A nanobody against a Fusobacterium metallohydrolase

The target is a D-Ala-D-Ala carboxypeptidase family metallohydrolase from Fusobacterium.

Target sequence: MKKSYFTVEEISRSEMANKSNIKNIPNRLELHNIETITIPQMNIIREFLGVPIIVNSGYRCKELNRKVGGVYNSKHLEGLAVDGIPKGLNLRECWNKLRDSKYASLLDQCILYEKRGFIHFGFTVGIPRQQFFEK

Starting nanobody, numbered sequentially along the chain: QVQLQESGGGLEQPGGSLRLSCATSGVTSDVVYVGWYRQAPGKQRELVATFIFEEYEGYADFVEGRFTISRDNAKNTVYLQMNGLRPEDTAVYYCHALIFLPYRKKAVHYWGQGTQVTVSS

Folding the sequences together gives this model.
């Protein structure tokens, strides 16, 4: 895909980091993951869903991850996760549509946080597990 | 029956070039990934380069612009052009495909038998 719906800046943006004076800057390997795995695959998913996806949380450095209560082995630490909010479609319907499509094969984990109002898109440099579940 | 056959490996000097080929056959469904992994002795198999839904190209960090993945759909062949070879590129290189099977609603991994690349020190 030549068109990109996401940028590294967007994936790395965090109001919490700014408020806490945390520099949320991906290192070379994390940046590589964002640019070559996460963004391309999010572009494919965004094109398939046909609606904008607002990035609620993307890359998190270790300090930021601790601040927001993230788990120690979070894919956000590697630049391999996006918590996103599809705009224009019901959240559960988006998650179901993705799960039931061939594009589910891109996801390592795809978690529906229905009450919290977002979908966690988790990727891997390895072999995707295609785990779809709710929390 | 999906089959992947690699060729083009060999011995090369540092700074040299090789072109690997992967002939694919039996592919009748959507290809999620198709590309190359490598495994050096005593190490885990690692991604080198892949096509993602035949739209994007992903490269491992260590490639550093030296390798290029490409394809010829008329020949059902995927290539890895390897330039600026280094001794640490010495490994068995495997063709890999992740193919979505609509009947199973699941993607399945396929591997070739591998081709040896050796870069002298």
């Amino acid at each position: 895909m030549k068109k990109s719906y996401f940028t590294v800046e967007e994936i790395s943006r965090s109001e919490m980091a700014n408020k806490s004076n945390i520099k949320n800057i991906p290192n070379r390997l994390e940046l590589h993951n964002i640019e070559t795995i996460t963004i391309p695959q999010m572009n494919i998913i965004r094109e398939f869903l046909g609606v904008p996806i607002i990035v609620n949380s993307g890359y998190r450095c270790k300090e930021l991850n601790r601040k927001v209560g993230g788990v120690y082995n979070s894919k956000h630490l590697e630049g391999l996760a996006v918590d996103g909010i599809p705009k224009g479609l019901n959240l559960r319907e988006c998650w179901n549509k993705l799960r039931d499509s061939k594009y589910a094969s891109l996801l390592d984990q795809c978690i529906l946080y229905e009450k919290r109002g977002f979908i966690h898109f988790g990727f891997t440099v390895g072999i995707p597990r295609q785990q779809f579940f709710e929390k | 029956q999906v089959q992947l056959q690699e060729s083009g490996g060999g011995l090369e000097q540092p700074g040299g070039s090789l072109r690997l080929s992967c002939a694919t056959s039996g592919v009748t469904s959507d290809v999620v990934y198709v590309g190359w992994y490598r495994q050096a002795p005593g190490k885990q198999r690692e991604l080198v380069a892949t096509f993602i839904f035949e739209e994007y190209e992903g490269y491992a960090d260590f490639v550093e612009g030296r390798f290029t993945i490409s394809r010829d759909n008329a020949k059902n062949t995927v290539y890895l052009q390897m330039n600026g070879l280094r001794p640490e590129d010495t490994a068995v290189y495997y063709c890999h495909a992740l193919i979505f099977l609509p009947y199973r609603k699941k993607a399945v991994h396929y591997w070739g038998q591998g081709t040896q690349v050796t870069v002298s020190s």

All structures and effects on binding described here are computed, not measured.

The first variant is Y33H/Y56L/F100Y. In the starting nanobody, Y33 hydrogen-bonds to target Q41 and rests on L106 and P128, Y56 lies against target P40 and I44, and F100 meets target K102. The modelled interaction gets weaker, so the start remains the parent. L56 and Y100 keep their partners and add target M1 and S101, respectively, but H33 only grazes its neighbors. The smaller, more polar ring at 33 is a plausible cause, though the swaps are not separated.

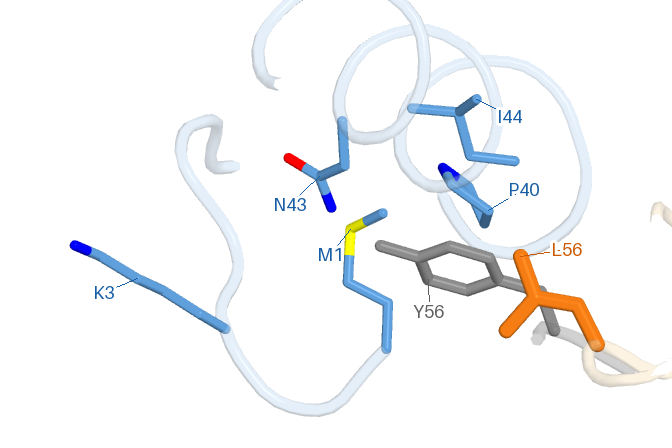
Y56L near target M1, P40 and I44, with the old side chain gray, the new one orange and target residues blue. Here and below, any dashes link polar atoms that lie close in one sampled model; the text goes by what most predictions agree on, which may be fewer bonds.

In F100Y/A107S, the residues replaced are F100, which touches target K102, and A107, which scarcely reaches target S105 and Q130. The predicted effect is positive, and this variant becomes the parent. Y100 extends to target S101, while S107 hydrogen-bonds to target S105. Each swap adds a hydroxyl beside a polar patch, and either or both may account for the gain.

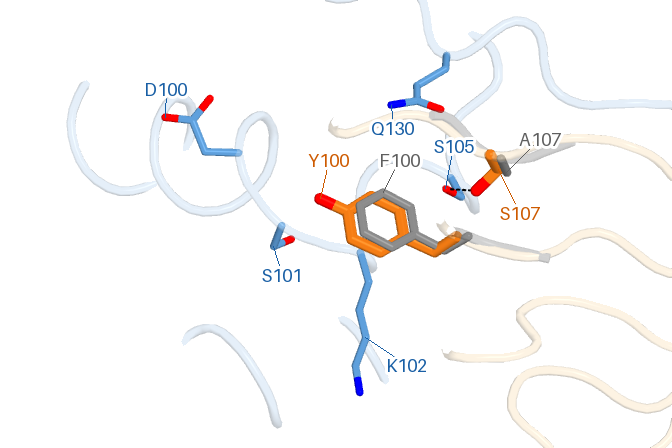
F100Y and A107S with target S101, K102, S105 and Q130.

Y33F removes the hydroxyl from a residue that bonds to target Q41 and lies on L106 and P128. The swap is predicted to stabilize the complex and is kept. F33 loses the hydrogen bond but holds both nonpolar contacts, and nanobody L47 now meets target V125. The ring seems to be what matters, while the hydroxyl may not repay the cost of shedding its water.

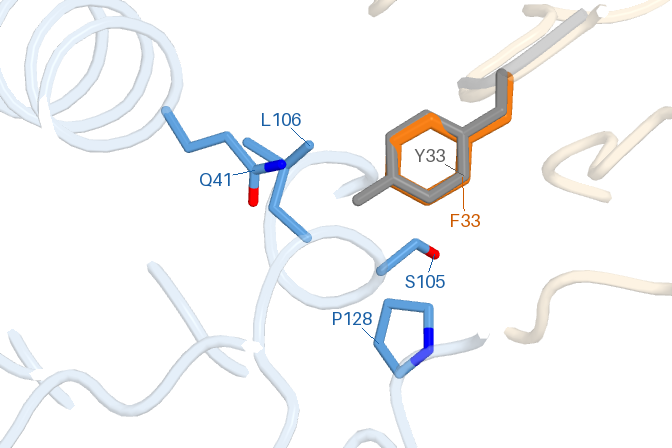
Y33F beside target Q41, L106 and P128.

D30R/F53H/G58D alters the loops CDR1 and CDR2. In the parent, D30 forms a salt bridge with target K102, F53 sits among target I44, K102, Y103 and L106, and G58 brushes target T36. The predicted effect is strongly negative, and the variant is dropped. It cannot be placed reliably on the target, so contacts offer no explanation. Chemistry suggests trouble from an arginine facing a lysine and from polar groups near hydrophobic surfaces.

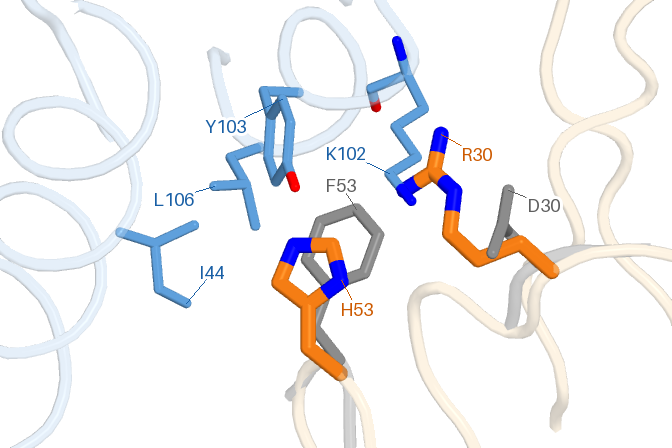
F53H and D30R, laid onto the parent's pose, with target I44, K102, Y103 and L106.

G58L puts a side chain on the glycine that lies at the edge of contact with target T36. The modelled interaction gets stronger, and the swap is carried forward. L58 settles against target T36 and I37, although nanobody L47 loses target V125. Leucine probably covers nonpolar surface that glycine leaves bare.

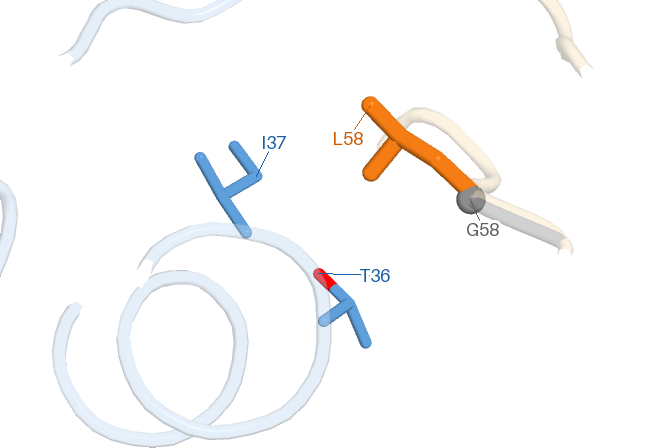
G58L next to target T36 and I37.

Y56R/Y59A replaces two CDR2 tyrosines. Y56 contacts target K2, P40 and I44 in this parent, and Y59 hydrogen-bonds through its backbone to target H32. The pair is predicted to destabilize the complex greatly and is not kept. A59 preserves the backbone bond, whereas R56 only skims target P40 and I44. This points to position 56, where a flexible, charged chain is likely a poor substitute for a ring on nonpolar residues.

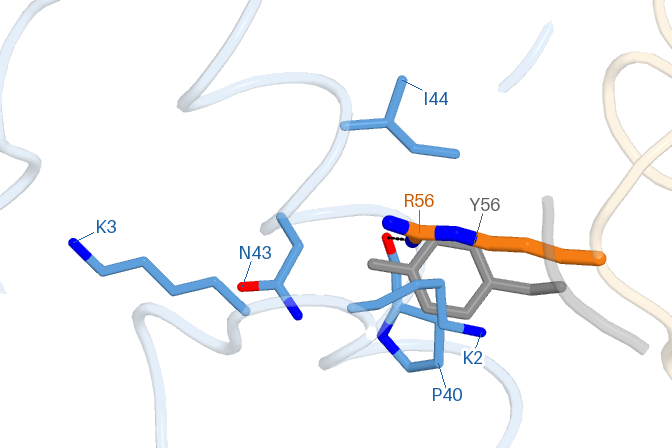
Y56R with target K2, P40 and I44.

V32I enlarges a CDR1 residue that rests on target S105. The modelled interaction is essentially unchanged, and the parent stays. I32 also reaches target K102, but a little more hydrocarbon against a mobile lysine appears to be worth little.

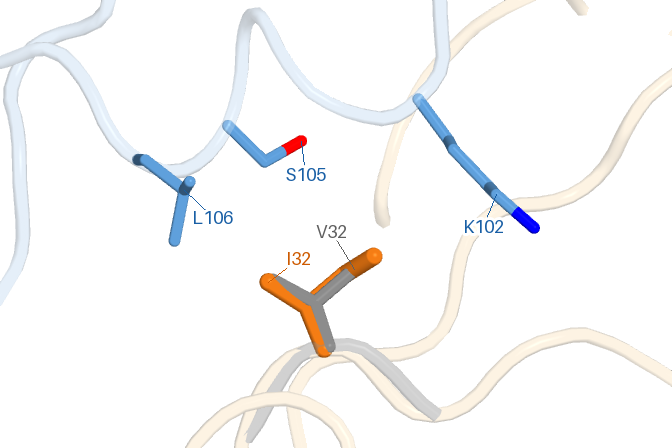
V32I near target K102, S105 and L106.

I52V/F53L/H109N makes three side chains smaller. I52 touches target Q41, F53 lies among target I44, K102, Y103 and L106, and H109 meets target I127. Together the swaps are predicted to stabilize the complex, giving a new parent. L53 and N109 retain those partners, while V52 makes only faint contact. Nearby, nanobody E55 reaches target I44, and nanobody Y56 leaves target K2 and gains hydrogen bonds to Q41 and the T36 backbone. Reduced bulk may let CDR2 seat better, but no single swap can be credited.

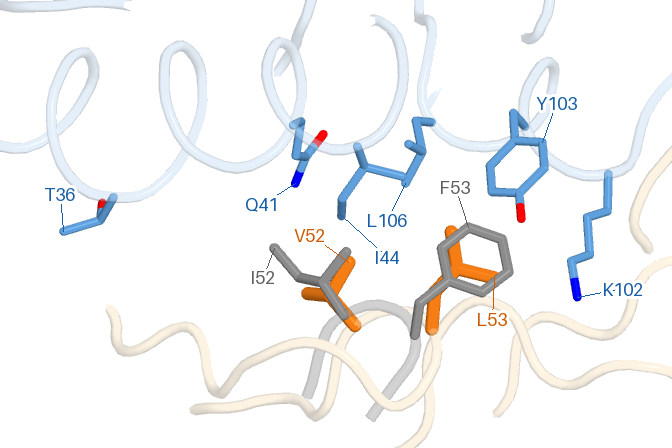
F53L and I52V among target Q41, I44, K102, Y103 and L106.

F33I exchanges the ring lying on target L106 and P128 for a branched aliphatic chain. The predicted effect is negative, so F33 stays. I33 loses target L106 and hardly reaches P128, while nanobody Y37 and N109 lose their contacts with target G126 and I127, respectively. Hydrophobicity alone seems insufficient here: the ring's reach and flat face may also help position neighboring residues against the target loop.

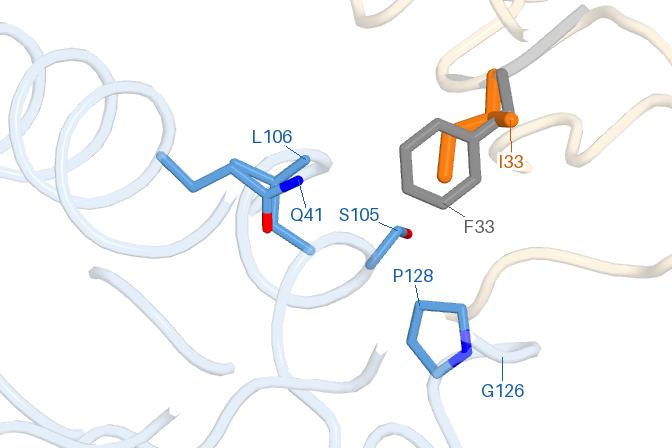
F33I with target L106, G126 and P128.

V32I is tried again on the current parent, where V32 still touches target S105. Predicted stability hardly moves, and valine is retained. I32 again picks up target K102, but nanobody L53 loses it, so the contact may simply be redistributed.

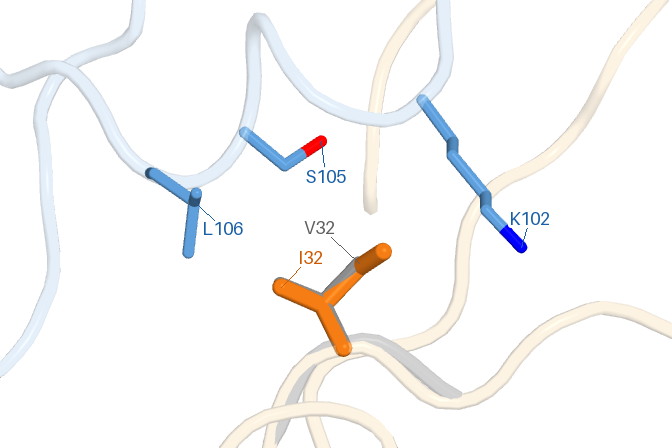
V32I in the newer parent, beside target K102, S105 and L106.

Y100W enlarges the CDR3 ring that lies along target S101 and K102. The predicted effect is neutral, and the parent is unchanged. W100 adds contact with target D100, and nanobody K105 gains a backbone hydrogen bond to target Q130. Extra aromatic surface may offer little on so polar a patch.

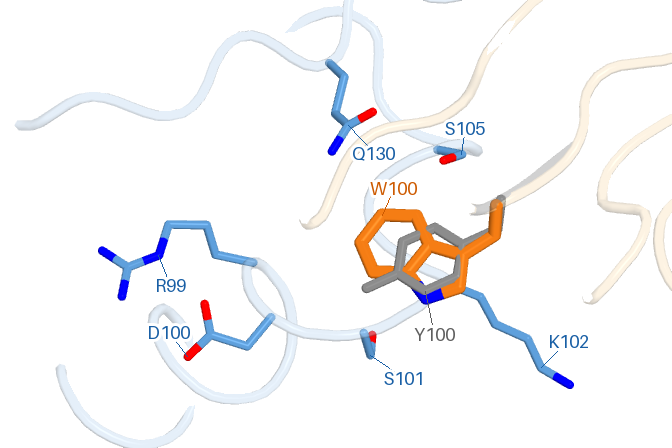
Y100W near target D100, S101, K102 and Q130.

V32T/L98Y/Y100R changes V32, which meets target S105, L98, which lies loosely by target S105, P128 and Q130, and Y100, which touches target S101 and K102. The modelled interaction is about as strong as before, and the swaps are not adopted. New hydrogen bonds link T32 to target S105, Y98 to the backbone of target P128, and R100 to target Q130 and the S101 backbone. However, nanobody D30 loses its salt bridge to target K102, and nanobody Y37 and L53 lose some packing. Gains and losses plausibly cancel.

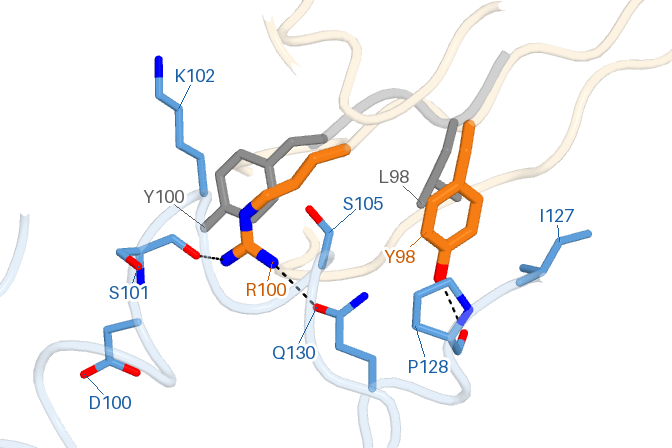
Y100R and L98Y with target S101, K102, I127, P128 and Q130.

Y56R/Y59R/Y100R turns three tyrosines into arginines. Y56 covers target P40, Q41 and I44 and hydrogen-bonds to Q41 and the T36 backbone, Y59 bonds to target H32, and Y100 lies on target S101 and K102. The modelled interaction gets much weaker, and the parent stands. R59 keeps its backbone bond, and R100 bonds to the backbone of target D100 and S101. R56 retains target T36 and P40 but loses Q41 and I44. Arginine at 56 is again the likeliest culprit, though the added positive charge as a whole may contribute.

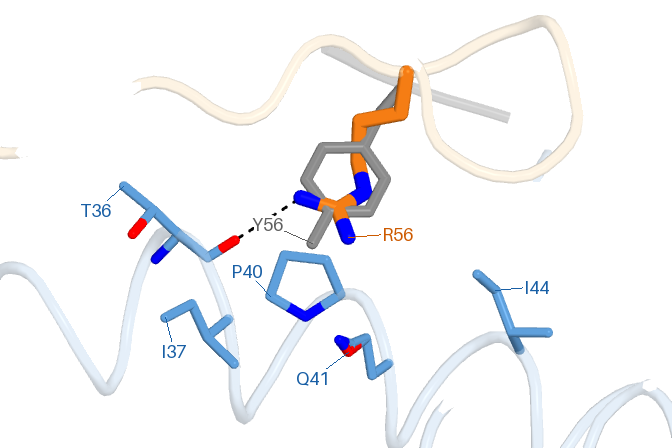
Y56R beside target T36, P40, Q41 and I44.

Y59A, on its own, trims the residue whose backbone bonds to target H32. It is predicted neither to stabilize nor to destabilize the complex appreciably, and it is not kept. The bond survives, as expected of one that needs no side chain. This supports Y56R as the main source of the earlier Y56R/Y59A loss.

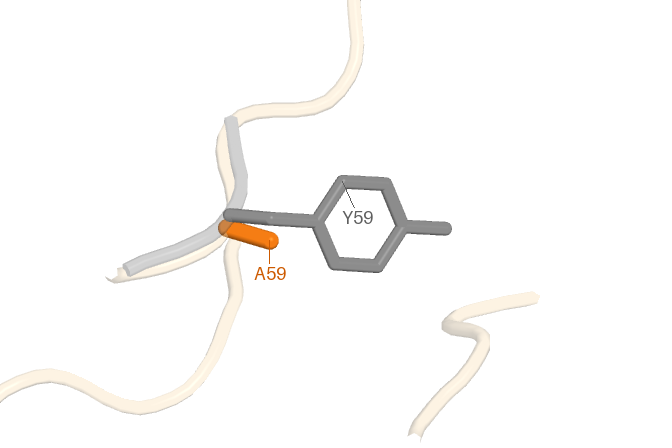
Y59A, with no target residue close enough to be drawn.

L98M alters a CDR3 residue in only marginal contact with target S105, P128 and Q130. Predicted binding stays about level, and leucine remains. M98 rests on target P128, but the closer fit may be offset by the cost of ordering a more flexible chain.

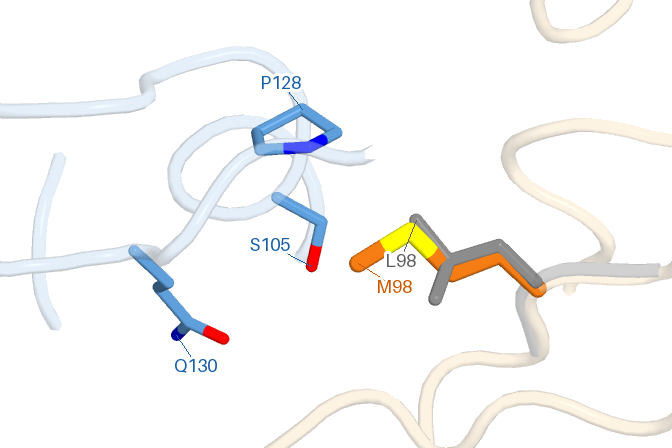
L98M near target S105, P128 and Q130.

The best design overall carries Y33F/I52V/F53L/G58L/F100Y/A107S/H109N. Its modelled interaction is far stronger than that of the start, and its interface is predicted with confidence.

Final sequence: QVQLQESGGGLEQPGGSLRLSCATSGVTSDVVFVGWYRQAPGKQRELVATFVLEEYELYADFVEGRFTISRDNAKNTVYLQMNGLRPEDTAVYYCHALIYLPYRKKSVNYWGQGTQVTVSS

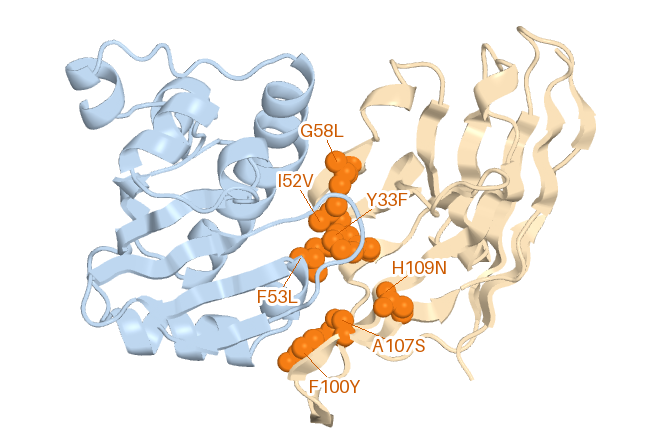
The whole final complex, with the target pale blue, the nanobody pale orange and side chains that differ from the start as orange spheres.

Against this target, the predictions favor well-fitted nonpolar side chains at the heart of the interface. These are phenylalanine at nanobody position 33 against target L106 and P128, leucine at 58 on target T36 and I37, and leucine or phenylalanine at 53 among target I44, Y103 and L106. Tyrosine is favored at 56, where it both covers target P40 and I44 and makes hydrogen bonds. V52, L53 and N109 are supported only as a set, as are Y100 and S107 on the polar patch around target S101 and S105.

Around this core, the favored design pairs nanobody D30, E55, D61 and K105 in salt bridges with target K102, K2, R28 and D100, respectively, though none is tested alone. Nanobody positions 32, 59 and 98 tolerate change without predicted gain. The predictions argue against isoleucine at 33 and arginine at 56 and, less certainly, against histidine at 33 and the combination D30R/F53H/G58D. Extra contacts and hydrogen bonds do not by themselves strengthen the modelled interaction.